How does a small helical protein hold on to a surface where oily side chains lie among charged ones? The target, a helix-turn-helix domain-containing protein from Betaproteobacteria, offers leucine, methionine and phenylalanine alongside glutamate, aspartate and lysine. A binder has to cover the nonpolar patches while leaving each charge with water or a partner.

The target sequence is: MPTLAKPTPTTFGRRLREARLMAALTQEKLGVAIGLDEGTATVRIGRYETGVHEPSHSVIERLAEVLGVLPPFFHCRDDDLAEVILAWSKLTPANRFQITEFVRSLPVEQRRSS

The starting design, a 78-residue minibinder that meets it with two helices, is: SYKKLLEALGLLKNALKENQSKRSAAAKADLARTKSPKTRKEIERVIKESEEYAARLIDHIERMEEEVAKKLKEAEAS

The two are predicted to dock like this:
Amino acid sequence: MPTLAKPTPTTFGRRLREARLMAALTQEKLGVAIGLDEGTATVRIGRYETGVHEPSHSVIERLAEVLGVLPPFFHCRDDDLAEVILAWSKLTPANRFQITEFVRSLPVEQRRSS
Amino acid sequence: SYKKLLEALGLLKNALKENQSKRSAAAKADLARTKSPKTRKEIERVIKESEEYAARLIDHIERMEEEVAKKLKEAEAS
Repeated sequence: MPTLAKPTPTTFGRRLREARLMAALTQEKLGVAIGLDEGTATVRIGRYETGVHEPSHSVIERLAEVLGVLPPFFHCRDDDLAEVILAWSKLTPANRFQITEFVRSLPVEQRRSS
Repeated sequence: SYKKLLEALGLLKNALKENQSKRSAAAKADLARTKSPKTRKEIERVIKESEEYAARLIDHIERMEEEVAKKLKEAEAS
């Protein structure tokens, strides 16, 4: 480890990189899409991803919109749950309904035994 | 039931596959329109990294499908 602390990715930074890869965007393309200047876009997105800087709430909202993910994804520490949230973001409404019907069917036995 | 869980996993997997195919196609179209050698190289790297990441997610879901299918088979045998 270097003597100067290397930025460690925050949960936000890690999830941002994952969502960007799922969108197949370079850091430059993502930054321009959310309104950053082309000349600084790569560096600024890189700093968000490595945890050097925290984006503002409005920047987080623009990132979620451009990347097509649900905002809770960025703050989800659980890797398995984050994967589910990411996949959910890509489902059609019909497929989301199918999954919610499955979840709703769980613990049916307790309700019927009374 | 295990059967409905297996169906749900398939929906998630298919959604990820369809998204990856769509996003990869868009990135490749971007590459074809891009003249700067530096920018082309960055797009190529992102396409490769995107495919690798999606493959890991899909593989994880497929392993879960295998485990659920085993449990379904065990339940039907009893």

Every structure and every shift in binding described here is a computed prediction, with no measurement behind it. Each trial alters the running best, at first the starting design, and its changes carry forward only if the variant ranks higher.

Binder Leu5, in the first helix, rests against target Phe102, while binder Ala54, in the second, just grazes target Met22. Would you expect Leu5→Val with Ala54→Ile to destabilise the complex?

Result: Yes, the complex is likely destabilised. The variant has no reliable placement on the target. Valine may fall short of the ring, or isoleucine may crowd the methionine.

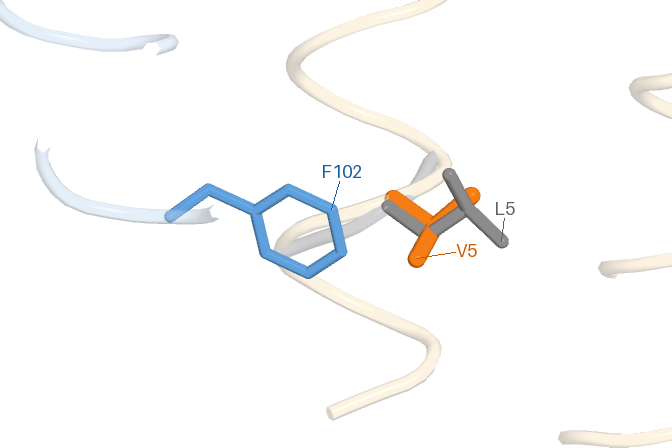
Leu5→Val beside target Phe102, laid onto the earlier design's pose, with the old side chain gray, the new one orange and the target blue. Only one of the repeated predictions is pictured each time, with dashes for its possible hydrogen bonds; the text counts only contacts that most of the models share.

In the binder's first helix, Leu11 lies against target Asn95, Gln98 and Ile99, and Arg23 touches target Ala23, near the like charge of target Lys90. If the running best acquires Leu11→His and Arg23→Lys, which way does binding move?

Result: Downward, most likely. The new contacts are uncertain. Lysine keeps the positive charge, so suspicion falls on the more polar histidine or on the loss of arginine's hydrogen-bonding head.

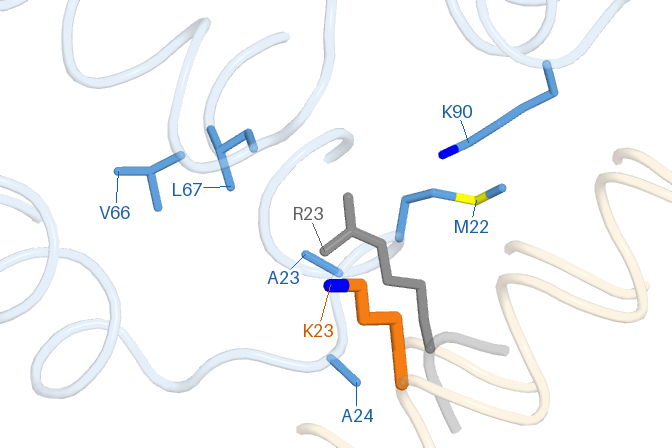
Arg23→Lys, with target Ala23, Val66, Leu67 and Lys90.

Binder Ser50, in the second helix, hydrogen-bonds to the backbone of target Leu21 and touches target Ala24. Would Ser50→Val strengthen the grip?

Result: No, it is predicted to weaken it. No dependable pose emerges, but valine has no hydroxyl, and losing that hydrogen bond is a plausible cost.

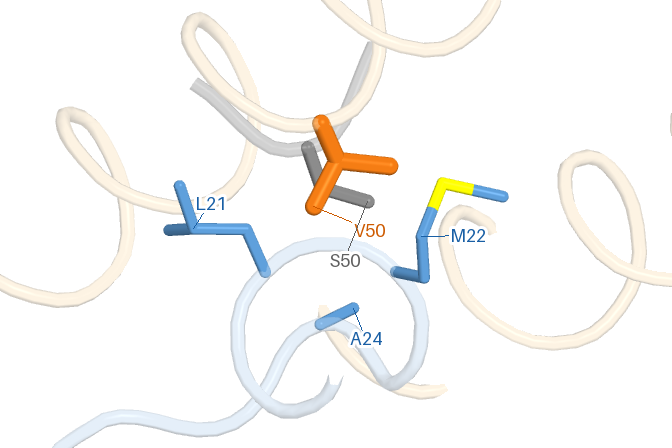
Ser50→Val, with target Leu21, Met22 and Ala24.

Leucine offers more nonpolar surface where the same serine meets target Leu21 and Ala24. Would you expect Ser50→Leu to destabilise the complex?

Result: Yes, it is likely destabilised. The geometry is again unresolved. Together, the two replacements suggest that this spot beside the target's backbone suits a small hydrogen-bonding residue.

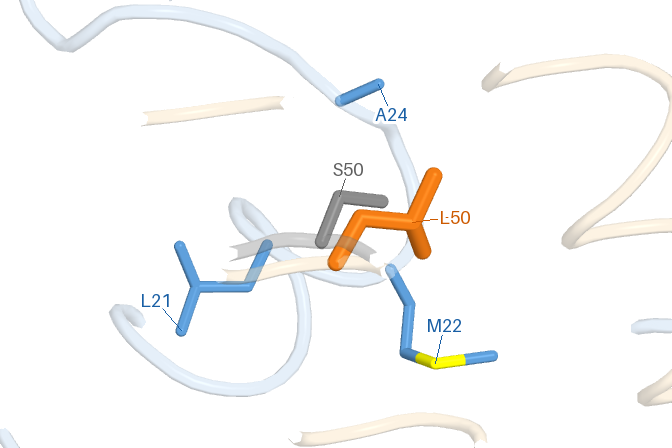
Ser50→Leu, with target Leu21, Met22 and Ala24.

Binder Leu11 covers target Asn95, Gln98 and Ile99, and binder Leu57, in the second helix, leans on target Glu83. With Leu11→Glu and Leu57→Val, which way would binding move?

Result: Most likely downward. Without a trustworthy structure, two explanations remain open: glutamate brings a charge next to target Ile99, and valine shortens the reach of the second helix.

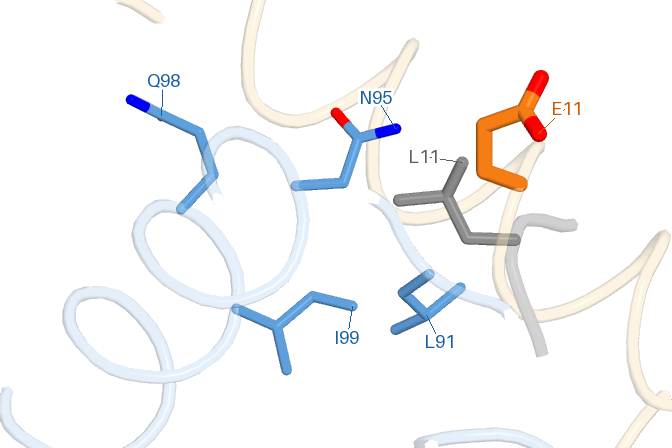
Leu11→Glu, with target Leu91, Asn95, Gln98 and Ile99.

On the binder's first helix, Glu7 has no steady partner, while Leu16 sits against target Met22 and Ala87. Would Glu7→Trp with Leu16→Met tighten the hold?

Result: No, the computed hold is weaker. How this variant sits is unclear. Flexible methionine may fill leucine's place less well, though the bulky tryptophan could equally be responsible.

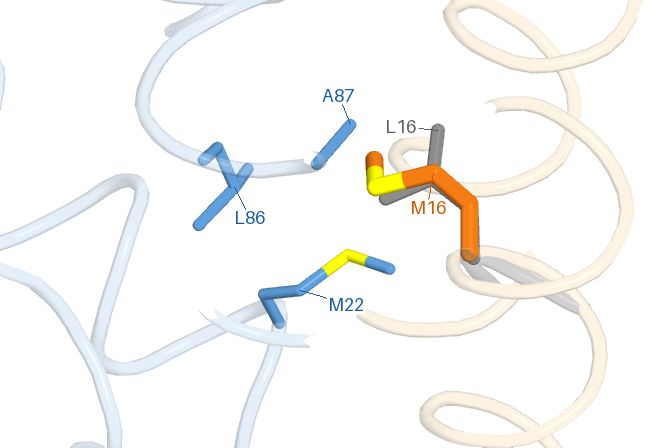
Leu16→Met, with target Met22, Leu86 and Ala87.

Binder Asn19, in the first helix, hydrogen-bonds to the backbone of target Met22 and touches target Lys90. Binder Leu11 still faces target Asn95, Gln98 and Ile99. Would you expect Leu11→Ile with Asn19→Ser to destabilise the complex?

Result: No, the complex is likely stabilised, by a large margin, and both changes enter the running best. Ile11 keeps leucine's partners, and Ser19 keeps the lysine contact but gives up the hydrogen bond. Binder Ala8, Leu16 and Gln20 gain contacts with target Phe102, Leu86 and Met22, respectively, while binder Ala15 loses target Leu91. The first helix may be settling more snugly, though neither change can take the credit alone.

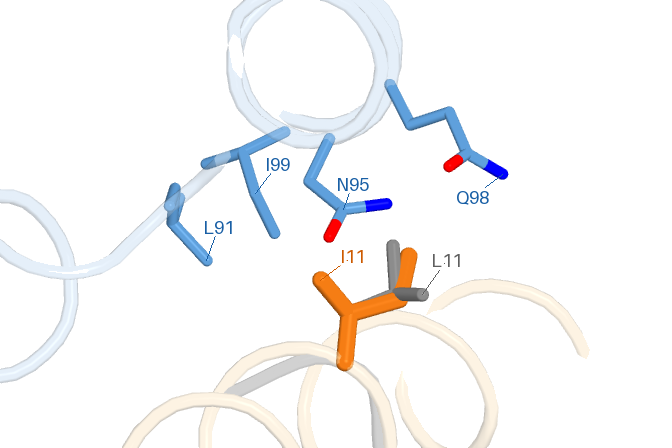
Leu11→Ile, with target Leu91, Asn95, Gln98 and Ile99.

Binder Ala15 lies between those two positions on the same helical face, against target Lys90. If the running best acquires Ala15→Ile, where does binding go?

Result: Steeply downward, most likely. No convincing bound arrangement appears. Alanine probably marks a close approach between helices, where a branched side chain would push them apart.

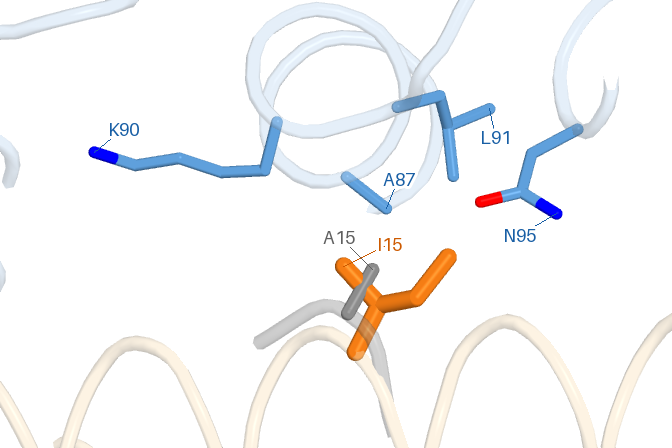
Ala15→Ile, with target Ala87, Lys90, Leu91 and Asn95.

Binder Leu57 now touches both Met22 and Glu83 of the target. Would Leu57→Trp strengthen the grip?

Result: No, the predicted grip is far weaker. The new contacts cannot be assigned, but tryptophan's broad, rigid rings may not fit the space that leucine occupies.

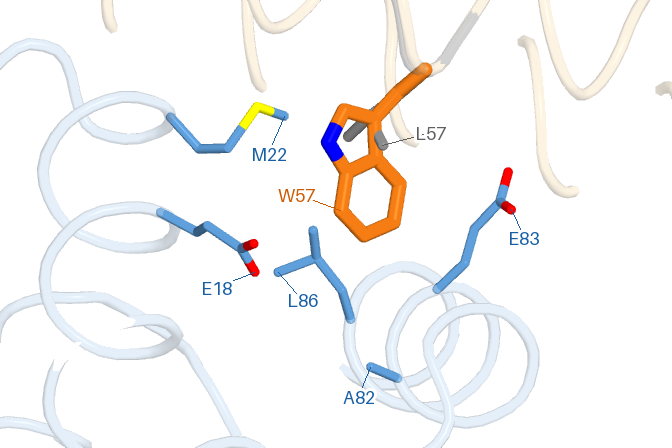
Leu57→Trp, with target Glu18, Met22, Glu83 and Leu86.

Binder Ala8 meets target Phe102, and binder Tyr53, in the second helix, spreads across target Glu18, Leu21 and Met22. Would you expect Ala8→Tyr with Tyr53→Asn to destabilise the complex?

Result: Yes, it is likely destabilised severely. With the pose in doubt, the cause could be a ring lost from a broad contact, a ring forced into a small space, or both.

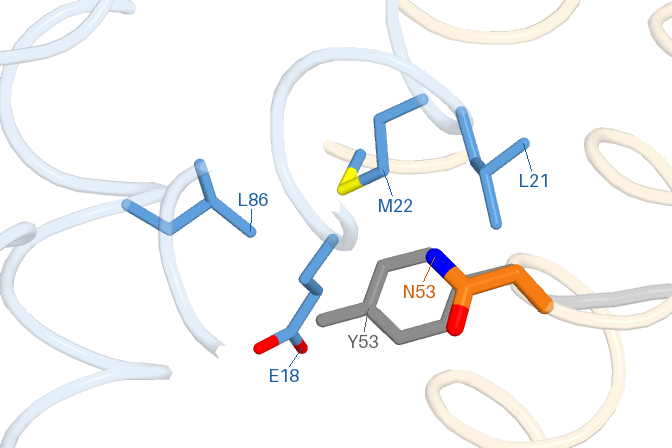
Tyr53→Asn, with target Glu18, Leu21, Met22 and Leu86.

Binder Ala27, in the first helix, brushes target Ala24, and binder Glu42, in the second, sits near the like charge of target Glu28. Given Ala27→Gly and Glu42→Met, which way would binding move?

Result: Far downward, most likely. The variant finds no well-defined seat. Removing a repulsion ought to help, so glycine's tendency to loosen helices is one suspect, but the changes are not tested apart.

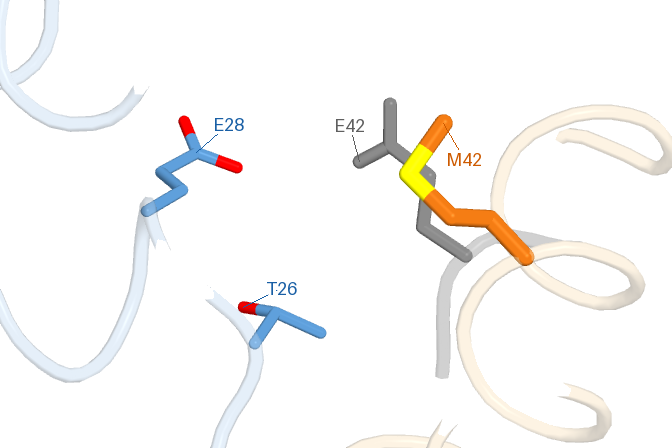
Glu42→Met, laid onto the earlier design's pose, with target Thr26 and Glu28.

Return to the binder's Ala15, against target Lys90, and its Ala27, just within reach of target Ala24. Would Ala15→Val with Ala27→Trp improve the hold?

Result: No, the modelled hold is much weaker. There is no firm structure to inspect. Crowding by valine would agree with the isoleucine result at position 15, although tryptophan may add its own penalty.

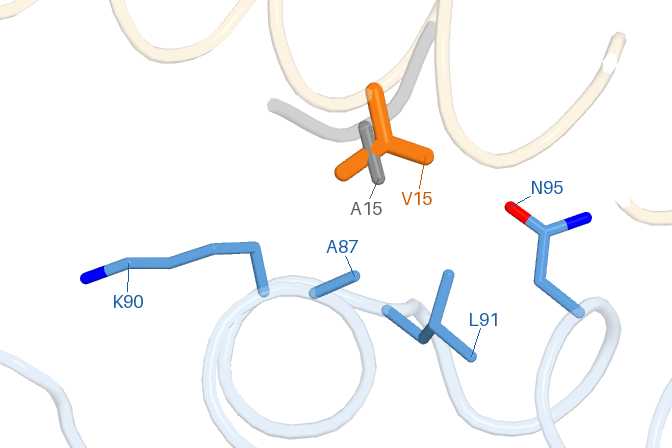
Ala15→Val, laid onto the earlier design's pose, with target Ala87, Lys90, Leu91 and Asn95.

Asparagine is a polar residue shaped much like leucine. With binder Leu57 resting on target Met22 and Glu83, would you expect Leu57→Asn to destabilise the complex?

Result: Yes, a large loss of stability is predicted. The placement is unreliable, but an amide is probably a poor partner for methionine. Alongside the tryptophan result, this suggests that both size and nonpolar character matter.

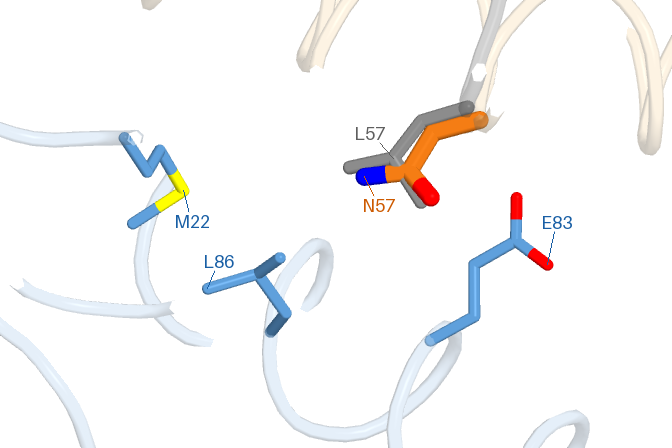
Leu57→Asn, with target Met22, Glu83 and Leu86.

One turn beyond that leucine, binder His60 touches target Glu83 and hydrogen-bonds to it. If the running best acquires Leu57→Tyr and His60→Asn, in which direction does binding move?

Result: Sharply downward, most likely. The contacts are undetermined. Tyrosine may share tryptophan's difficulty fitting, and the shorter asparagine may miss the glutamate.

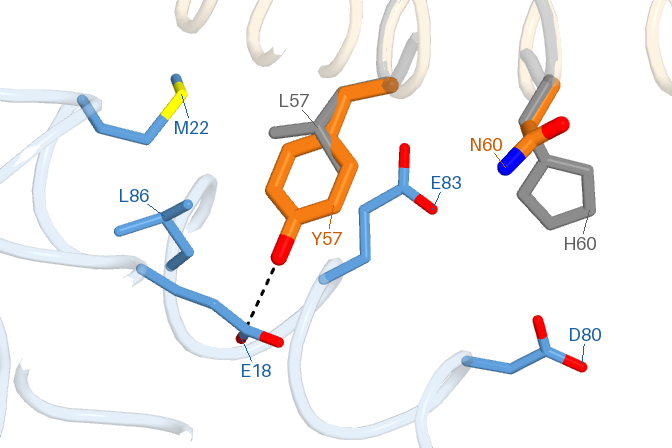
Leu57→Tyr and His60→Asn, with target Met22, Asp80, Glu83 and Leu86.

Binder Met64, further along the second helix, makes no lasting contact with the target. Would Met64→Lys strengthen the grip?

Result: Yes, it is predicted to strengthen binding, and it joins the running best. Lys64 only grazes target Asp80. Binder Ile61 takes over from Leu57 against target Glu83, and binder Leu12 loses target Leu91. The likely benefit is a positive charge near an acidic patch, an attraction that needs no tight packing.

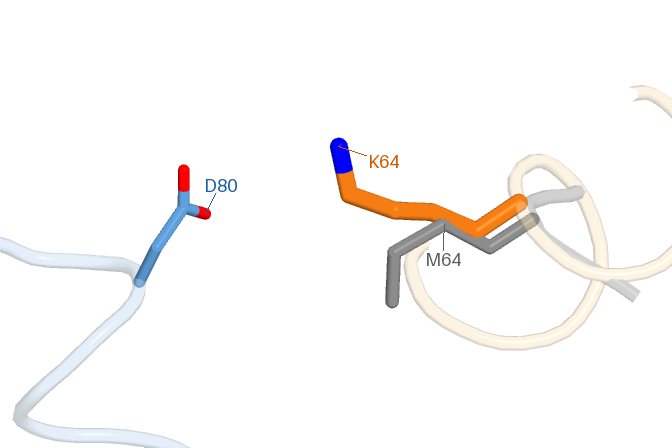
Met64→Lys, with target Asp80.

Binder Arg23 now touches target Ala23 and hydrogen-bonds to the backbone of target Val66. Binder Glu49, in the second helix, forms a salt bridge with target Arg17. Would you expect Arg23→Ile with Glu49→Gln to destabilise the complex?

Result: Yes, it is likely much less stable. Ile23 lies against target Met22 and Ala23, and Gln49 against target Leu21, but both polar links are gone. Binder Leu16 also loses target Met22 and Leu86, and binder Glu7 loses a hydrogen bond it has by now formed with target Gln98. Gains elsewhere, including a hydrogen bond from binder Ser50 to the backbone of target Met22, apparently fail to compensate.

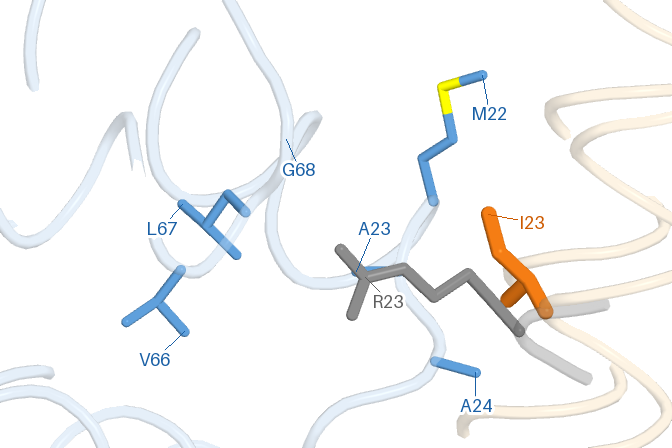
Arg23→Ile, with target Met22, Ala23, Val66 and Leu67.

Binder Gln20 touches target Met22 from the first helix, while binder Tyr53 covers target Glu18, Leu21 and Met22 from the second. With Gln20→His and Tyr53→Phe, which way would binding move?

Result: Upward, most likely, and both changes are kept. Each new residue retains its predecessor's partners, and binder Leu57 regains target Glu83. Such similar contacts do little to explain the gain, though they suggest that tyrosine's hydroxyl is dispensable.

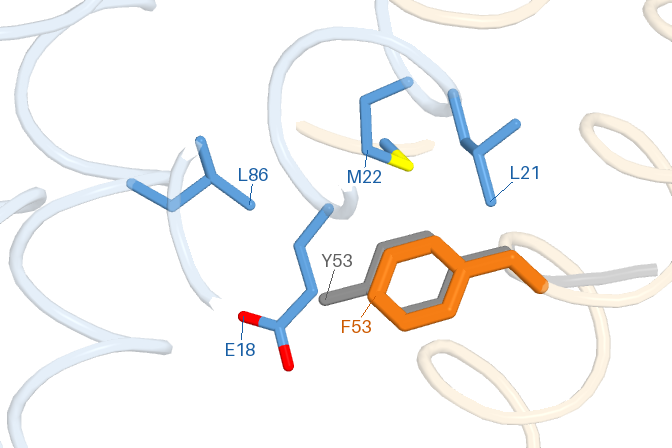
Tyr53→Phe, with target Glu18, Leu21, Met22 and Leu86.

This variant is the best overall, carrying Leu11→Ile, Asn19→Ser, Gln20→His, Tyr53→Phe and Met64→Lys. It ranks far above the start in the predictions, and its interface is modelled with confidence.

Its sequence is: SYKKLLEALGILKNALKESHSKRSAAAKADLARTKSPKTRKEIERVIKESEEFAARLIDHIERKEEEVAKKLKEAEAS

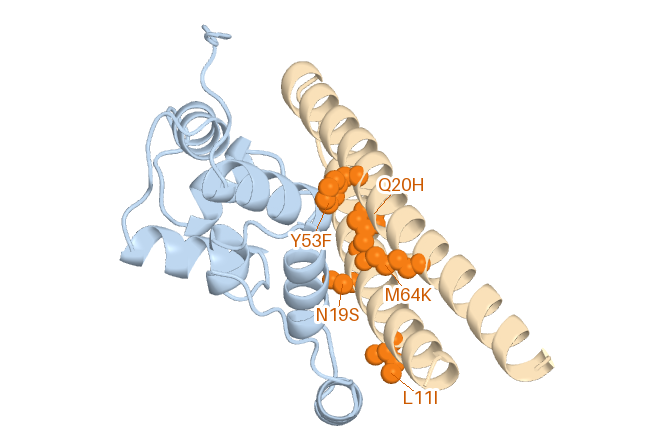
The whole final complex, with the target pale blue, the binder pale orange and the side chains that differ from the start as orange spheres.

What, then, does this target want from a binder? Along the first helix, the predictions favor a closely fitted, largely nonpolar face. Binder Lys4, Leu5 and Ala8 gather at target Phe102, binder Ile11 and Leu12 meet target Ile99, and binder Leu16 spans target Met22, Leu86 and Ala87. Opposite target Lys90, they favor the binder's small Ala15 and Ser19. Around target Met22, they favor an aromatic ring at binder position 53, leucine at 57 and histidine at 20, bearing in mind that the changes at 11 and 19, and at 20 and 53, are supported only as pairs.

The favored polar groups have specific partners. In the best design, binder Ser50 hydrogen-bonds to the target's backbone at Leu21, and binder Arg23 does so at Val66 and Leu67. Binder Asp30 forms a salt bridge with target Lys29, as does binder Lys64 with target Asp80 and Glu83.

The predictions argue most directly against bulk at binder position 15, larger nonpolar residues at 50, and an oversized or polar residue at 57. Less directly, from paired changes, they warn against making position 11 polar, removing the ring at 53, or giving up the arginine at 23.